# Tuning a minibinder against the RelE toxin

The target is the addiction module toxin RelE from the DPANN group.

Target sequence: MKKYKVFRSIGFQEEIAKYDKSIQDRVDKIEDKLVDNPEYGNPLGAKWFRESRFENYRIYFLIYEELDAIYIVAISGKKDQQKTINTIKIFLEFFRDEIEKLVRENSSQDEES

Starting binder sequence: ENLLREGPDDRAQLRFLRHIYEDLLDGIAALQEKIRREGGRATREQRRDLADMRRAAERAARLIRIARRKLAQ

Here is the predicted structure of the unmutated complex.
Amino acid sequence: MKKYKVFRSIGFQEEIAKYDKSIQDRVDKIEDKLVDNPEYGNPLGAKWFRESRFENYRIYFLIYEELDAIYIVAISGKKDQQKTINTIKIFLEFFRDEIEKLVRENSSQDEES
Amino acid sequence: ENLLREGPDDRAQLRFLRHIYEDLLDGIAALQEKIRREGGRATREQRRDLADMRRAAERAARLIRIARRKLAQ
Repeated sequence: MKKYKVFRSIGFQEEIAKYDKSIQDRVDKIEDKLVDNPEYGNPLGAKWFRESRFENYRIYFLIYEELDAIYIVAISGKKDQQKTINTIKIFLEFFRDEIEKLVRENSSQDEES
Repeated sequence: ENLLREGPDDRAQLRFLRHIYEDLLDGIAALQEKIRREGGRATREQRRDLADMRRAAERAARLIRIARRKLAQ
């Protein structure tokens, strides 16, 4: 039985914290769906790069099947979607390096908290 | 509609880029410190990682400058 661990980038978490509780709750529910169904949402040119839409917002996430991990890296409104997609594509190697570190840190996080 | 005004804006896009840039700089500094502690001679893998992070940081800095110029207009 394969389940994915869902991580948020620091930048994404800081942006989401600015939103009211209903938006934050919606993101939490999307994350719950991603745990069991990483292909939830709409592909953005590849099955591993997807968006989930709610209200006027999109959150963007990357699926790393070999790491059993999903990395939510951005939120945007509809108007800014293409710019956000372009930025994510430019920095795919950076996001890959970050998720690898997070997965490793998560394996030992219990010992420090 | 007011929910959109509380969220994404042009400054949010700049914050996105700045977080990427800051994380890259932190990674570079951390790897340089590790190399120094290990005797100052980077391995082949460490040299590759530094080069990759530096290139990504330069790209992020360029995008940040473009975004700041656009916001100042």

All structures and effects here are computed rather than measured, resting on how a structure prediction model rates the interface.

## Trial 1: Phe16Asn

The starting design is the first baseline. In its first helix, Phe16 rests against target residues Ala74, Thr87, Ile88 and Phe95. Phe16Asn scores far below the baseline and is dropped. The model cannot place this variant reliably, probably because a small polar amide is a poor substitute for a ring in this largely hydrophobic pocket.

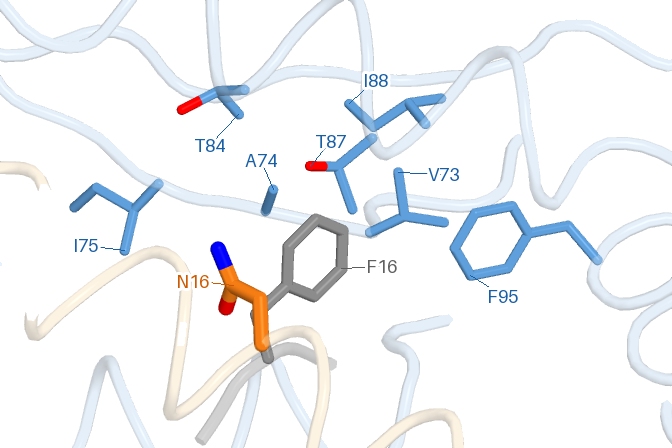
Phe16Asn, with the old side chain gray, the new one orange, and target residues including Ala74, Thr87, Ile88 and Phe95 blue. These views use one predicted model apiece and draw its polar contacts as dashes; some don't hold up in repeat predictions, and the text doesn't count them.

## Trial 2: Lys70Glu

Lys70, in the binder's second helix, has no consistent partner on the target. Reversing its charge is strongly favored by the calculation, and Lys70Glu enters the baseline. Glu70 forms a salt bridge with target Lys83. The likely benefit comes from offering that lysine an opposite charge in place of a like one.

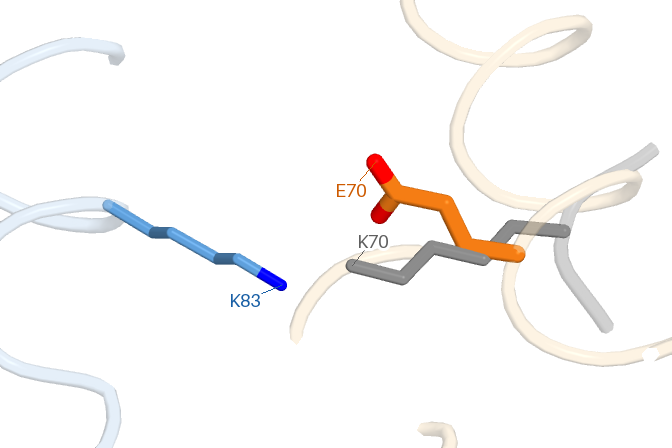
Lys70Glu beside target Lys83.

## Trial 3: Arg5Glu

Arg5 lies in the binder's opening loop and makes no lasting target contact. Arg5Glu is predicted to be neutral and is not kept. Glu5 finds no partner either, which suggests that charge matters little here.

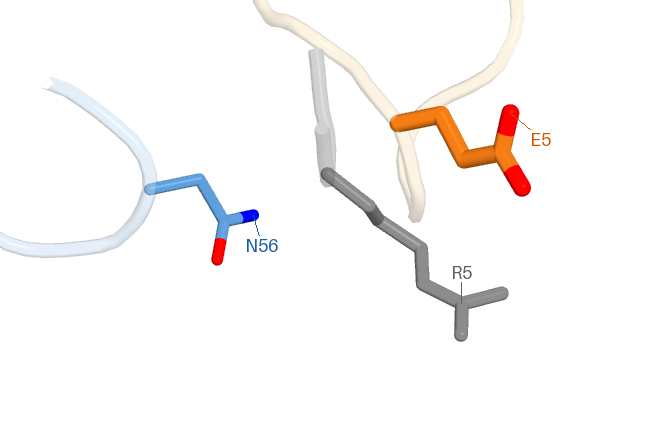
Arg5Glu with target Asn56.

## Trial 4: Asp23Leu

Asp23, in the binder's first helix, touches target Phe94 and sits near the like charge of target Glu98. Asp23Leu scores level with the baseline, which stands. Leucine keeps the Phe94 contact and removes the acid, so the apparent repulsion may cost little.

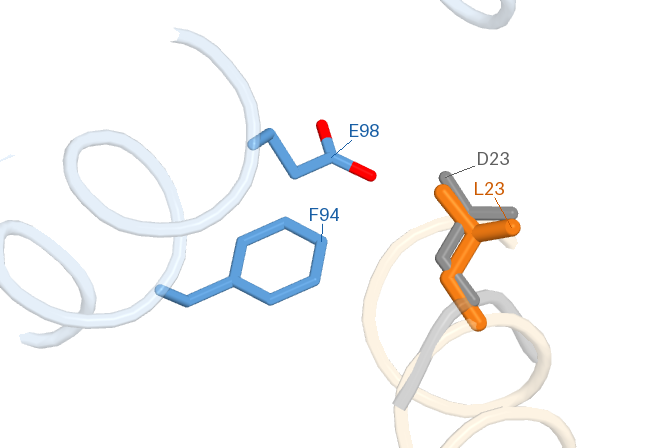
Asp23Leu with target Phe94 and Glu98.

## Trial 5: Arg5Gln

The binder's unengaged loop residue Arg5 now becomes glutamine. Predicted affinity is essentially unchanged, and arginine stays. Gln5 makes a hydrogen bond to target Tyr57, but such a bond from a loop may barely repay the loss of bonds to water.

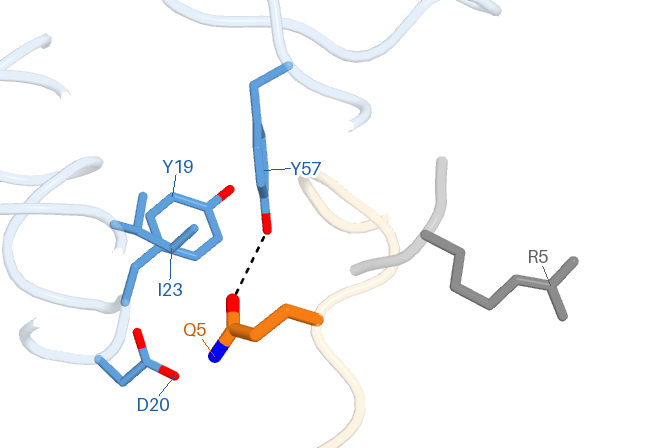
Arg5Gln near target Tyr19, Asp20, Ile23 and Tyr57, with the old binder laid onto the new pose.

## Trial 6: Leu24Met

Leu24, in the binder's first helix, leans on target Phe94. With methionine in its place, predicted affinity falls, so leucine is retained. Met24 reaches both Phe91 and Phe94 of the target, and contacts alone do not explain the loss. One possibility is the cost of ordering a more flexible side chain.

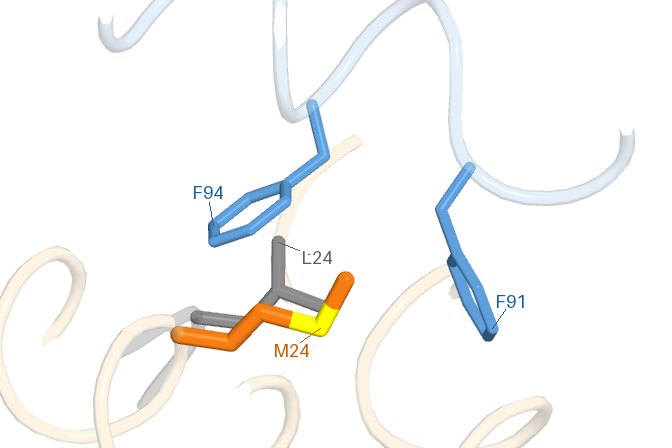
Leu24Met with target Phe91 and Phe94.

## Trial 7: Phe16Leu

Leucine replaces binder Phe16, whose ring meets target Ala74, Thr87, Ile88 and Phe95. The change is predicted to be beneficial and is carried forward.

Leu16 keeps only Ala74 and Thr87 as partners. Elsewhere, binder Pro8 trades target Ser76 for Asn56 and Gly77, binder Gln13 leaves target Asp80 and Thr84, and binder Asp9 approaches the like-charged Asp80. Read alongside Phe16Asn, this suggests that the pocket needs a hydrophobic occupant, and that one smaller than phenylalanine may let the binder settle more comfortably.

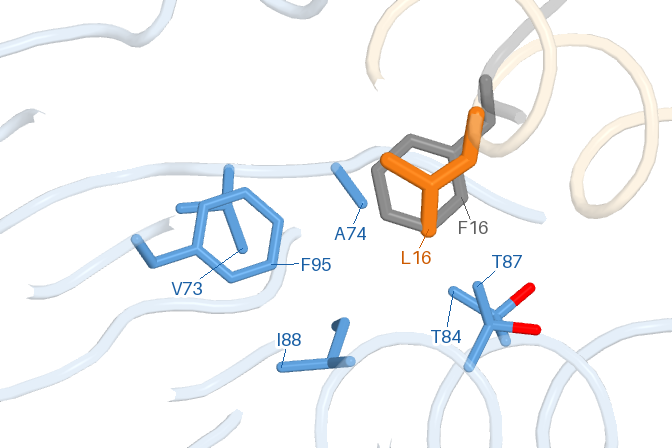
Phe16Leu among target Val73, Ala74, Thr84, Thr87, Ile88 and Phe95.

## Trial 8: Pro8Asn, Leu17Trp, His19Asn and Ala60Met

Binder loop residue Pro8 touches target Asn56, Tyr57 and Gly77. In the first helix, Leu17 meets target Thr87 and Phe91, while His19 lies against target Gly11 and Glu14 and hydrogen-bonds to Glu15. Ala60, in the second helix, also contacts Phe91.

Together, the four changes are predicted to be strongly deleterious, and none is kept. No trustworthy arrangement of the complex emerges. Tryptophan and methionine may overcrowd the space around Phe91, but the blame cannot be assigned to any one change.

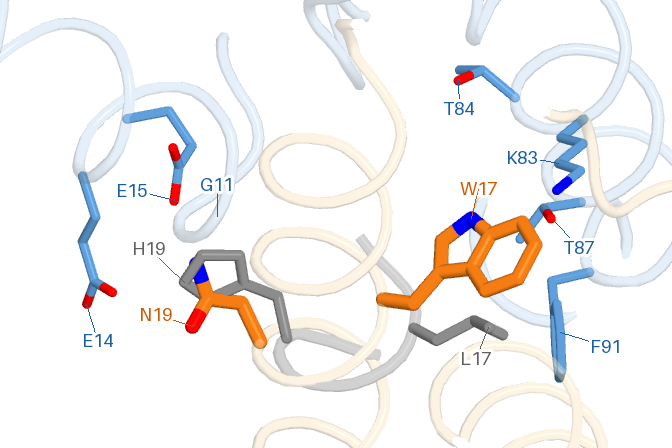
His19Asn and Leu17Trp laid onto the earlier design's pose, with target residues including Glu14, Glu15, Thr87 and Phe91.

## Trial 9: Asp52Lys

In the binder's second helix, Asp52 has no regular contact with the target. Asp52Lys scores about the same as the baseline and is set aside. Lys52 forms salt bridges with target Glu93 and Asp97, and binder His19 gains a hydrogen bond to target Glu14. Surface charges are already well solvated, which may explain why pairing them adds so little.

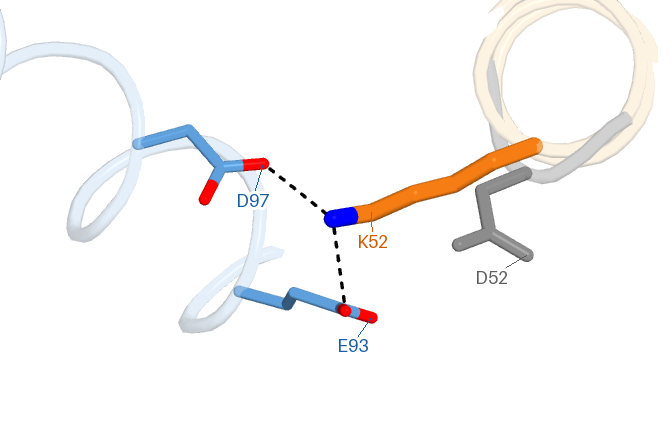
Asp52Lys with target Glu93 and Asp97.

## Trial 10: Glu22Arg

Glu22, in the binder's first helix, also lacks a steady partner. The calculation is indifferent to Glu22Arg, leaving the baseline as it is. Arg22 pairs with target Glu14, a salt bridge that seems to contribute little by itself.

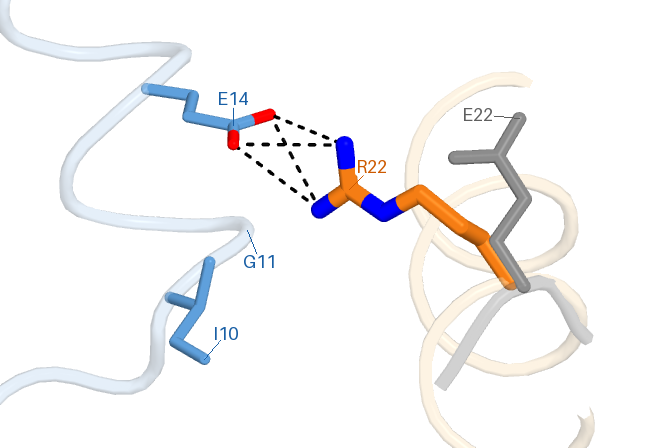
Glu22Arg near target Ile10, Gly11 and Glu14.

## Trial 11: Ile20Phe

Ile20, in the binder's first helix, nestles among target Phe91, Phe94 and Phe95. Predicted affinity falls sharply with Ile20Phe, and the change is discarded.

The ring reaches target Val73 and Thr87 and keeps Phe91 and Phe95, but loses Phe94. The binder shifts, its Arg11 losing a backbone hydrogen bond to target Asp80 and its Arg15 nearing the positive target Lys18. Phenylalanine is probably too bulky to fit without displacing the helix.

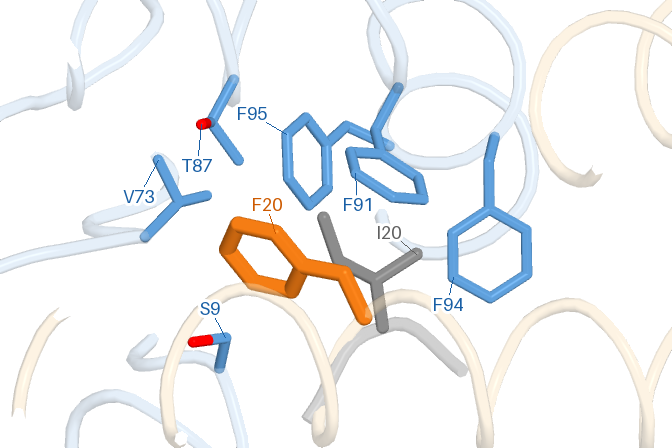
Ile20Phe with target residues including Val73, Thr87, Phe91, Phe94 and Phe95.

## Trial 12: Leu17Ile

Binder Leu17, which contacts target Thr87 and Phe91 from the first helix, becomes its isomer isoleucine. The variant scores far below the baseline, so leucine remains.

Ile17 only grazes Thr87 and no longer meets Phe91. Again the bond from binder Arg11 to target Asp80 disappears, and binder Arg15 approaches target Lys18. Shape is the likely issue: isoleucine branches closer to the backbone and seems unable to fill the same space.

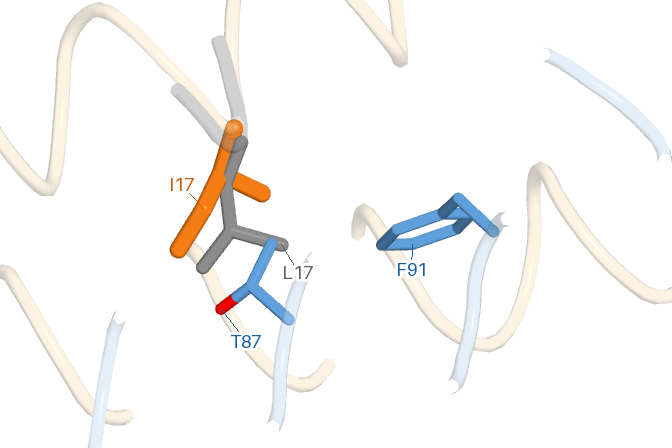
Leu17Ile with target Thr87 and Phe91.

## Trial 13: Asp23Leu

This change returns on a baseline that now carries Leu16, with binder Asp23 still beside target Phe94 and Glu98. It is again predicted to be neutral and is not adopted. Leu23 touches target Ile10 as well as Phe94, so extra hydrophobic contact here appears to offer little.

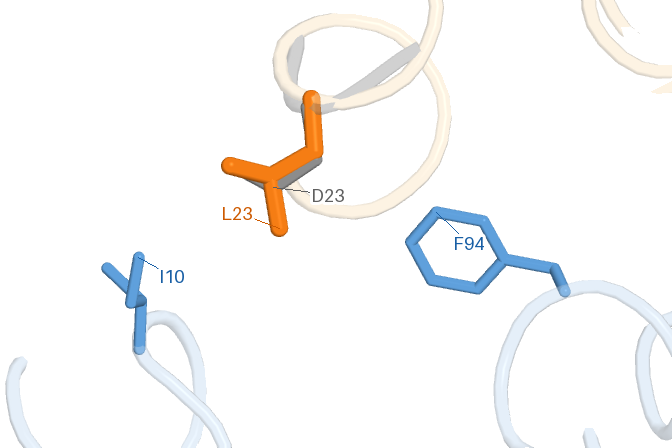
Asp23Leu with target Ile10 and Phe94.

## Trial 14: Arg11Pro, Glu22Arg, Asp23Ala and Asp52Lys

Binder Arg11, in the loop just before the first helix, makes a backbone hydrogen bond to target Asp80. On the binder's helices, Asp23 touches target Phe94 near Glu98, while Glu22 and Asp52 have no stable partners. The combination scores above the baseline, and all four changes are kept.

Pro11 only brushes Asp80, and Ala23 retains Phe94 without placing an acid near Glu98. Arg22 forms a salt bridge with target Glu14, as does Lys52 with target Glu93 and Asp97. Binder His19 gains a hydrogen bond to Glu14, while binder Pro8 loses its contacts.

Glu22Arg and Asp52Lys are each neutral alone. Small electrostatic gains may add up, or proline may steady the start of the helix, but the trial does not separate these explanations.

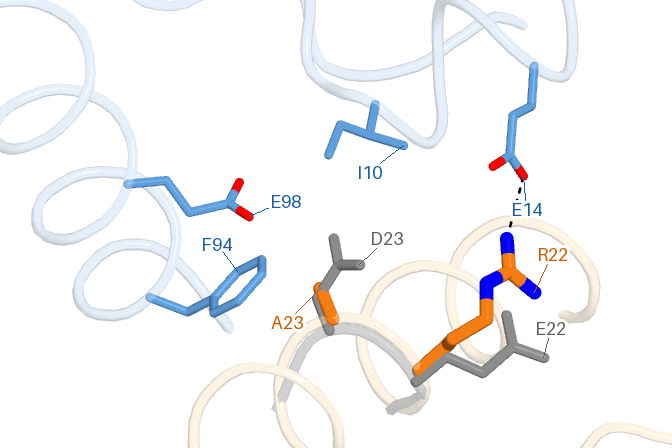
Asp23Ala and Glu22Arg with target Ile10, Glu14, Phe94 and Glu98.

## Trial 15: Gln13Lys

Gln13, in the binder's first helix, lies against target Lys83 and hydrogen-bonds to target Thr87. Predicted affinity holds steady with Gln13Lys, and glutamine stays. Lys13 keeps only the Lys83 contact. The salt bridge from binder Glu70 to Lys83 vanishes, as does a backbone hydrogen bond from binder Ala12 to target Asp80. The contacts do not explain this tolerance, which cautions against crediting the Lys70Glu gain wholly to its bridge.

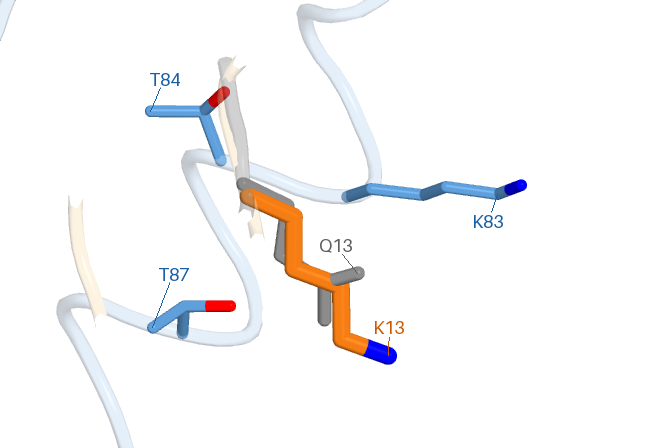
Gln13Lys with target Lys83, Thr84 and Thr87.

## Trial 16: Leu71Phe

Leu71, near the end of the binder's second helix, makes no sustained target contact. Leu71Phe is neither favored nor disfavored and is left out. Phe71 also stays clear of the target, presumably why its extra bulk goes unnoticed.

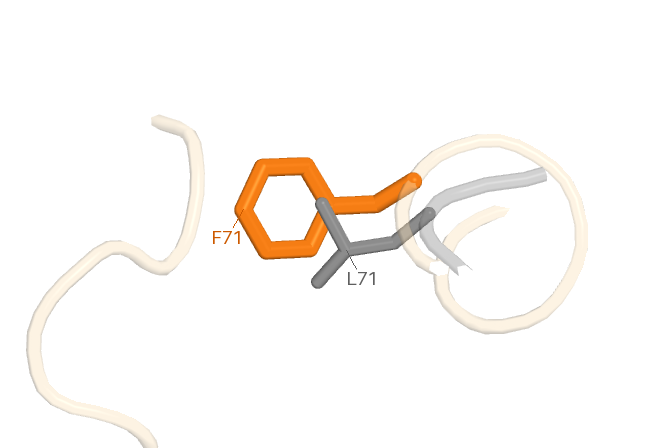
Leu71Phe, with no target residue close enough to draw.

## The best design and what the target wants

The best design is the baseline from trial 14, which scores far above the start. It carries Arg11Pro, Phe16Leu, Glu22Arg, Asp23Ala, Asp52Lys and Lys70Glu.

Final binder sequence: ENLLREGPDDPAQLRLLRHIYRALLDGIAALQEKIRREGGRATREQRRDLAKMRRAAERAARLIRIARRELAQ

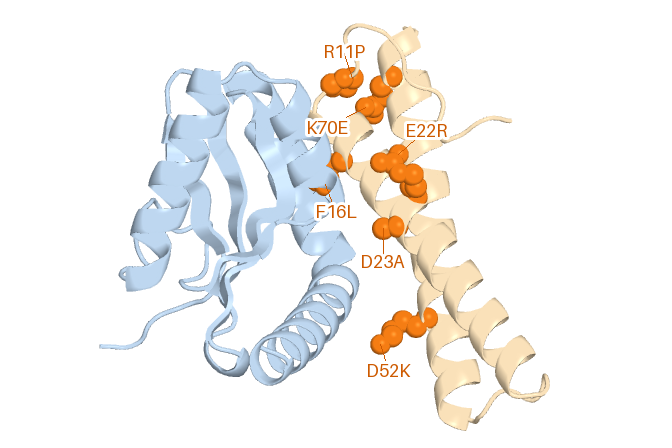
The final complex, with the target pale blue, the binder pale orange and side chains that differ from the start as orange spheres.

The predictions favor a closely fitted hydrophobic face on the binder's first helix. Leu16, Leu17, Ile20 and Leu24 together cover target Ala74, Thr87, Phe91, Phe94 and Phe95. From the second helix, Arg59, Ala60 and Leu63 add contacts around target Ile90 and Phe91.

Around this core, the calculation prefers complementary charge, most clearly glutamate over lysine at binder position 70, near target Lys83. Binder Arg15, His19 and Arg22 face target Glu14 and Glu15, and binder Lys52 faces target Glu93 and Asp97. Arg22 and Lys52, however, are favored only as part of a group with Pro11 and Ala23.

The predictions argue against a small polar residue at binder position 16, branching near the backbone at 17, an aromatic ring at 20 and methionine at 24. Preserving the shape of this core appears to matter more than adding contacts at its edge.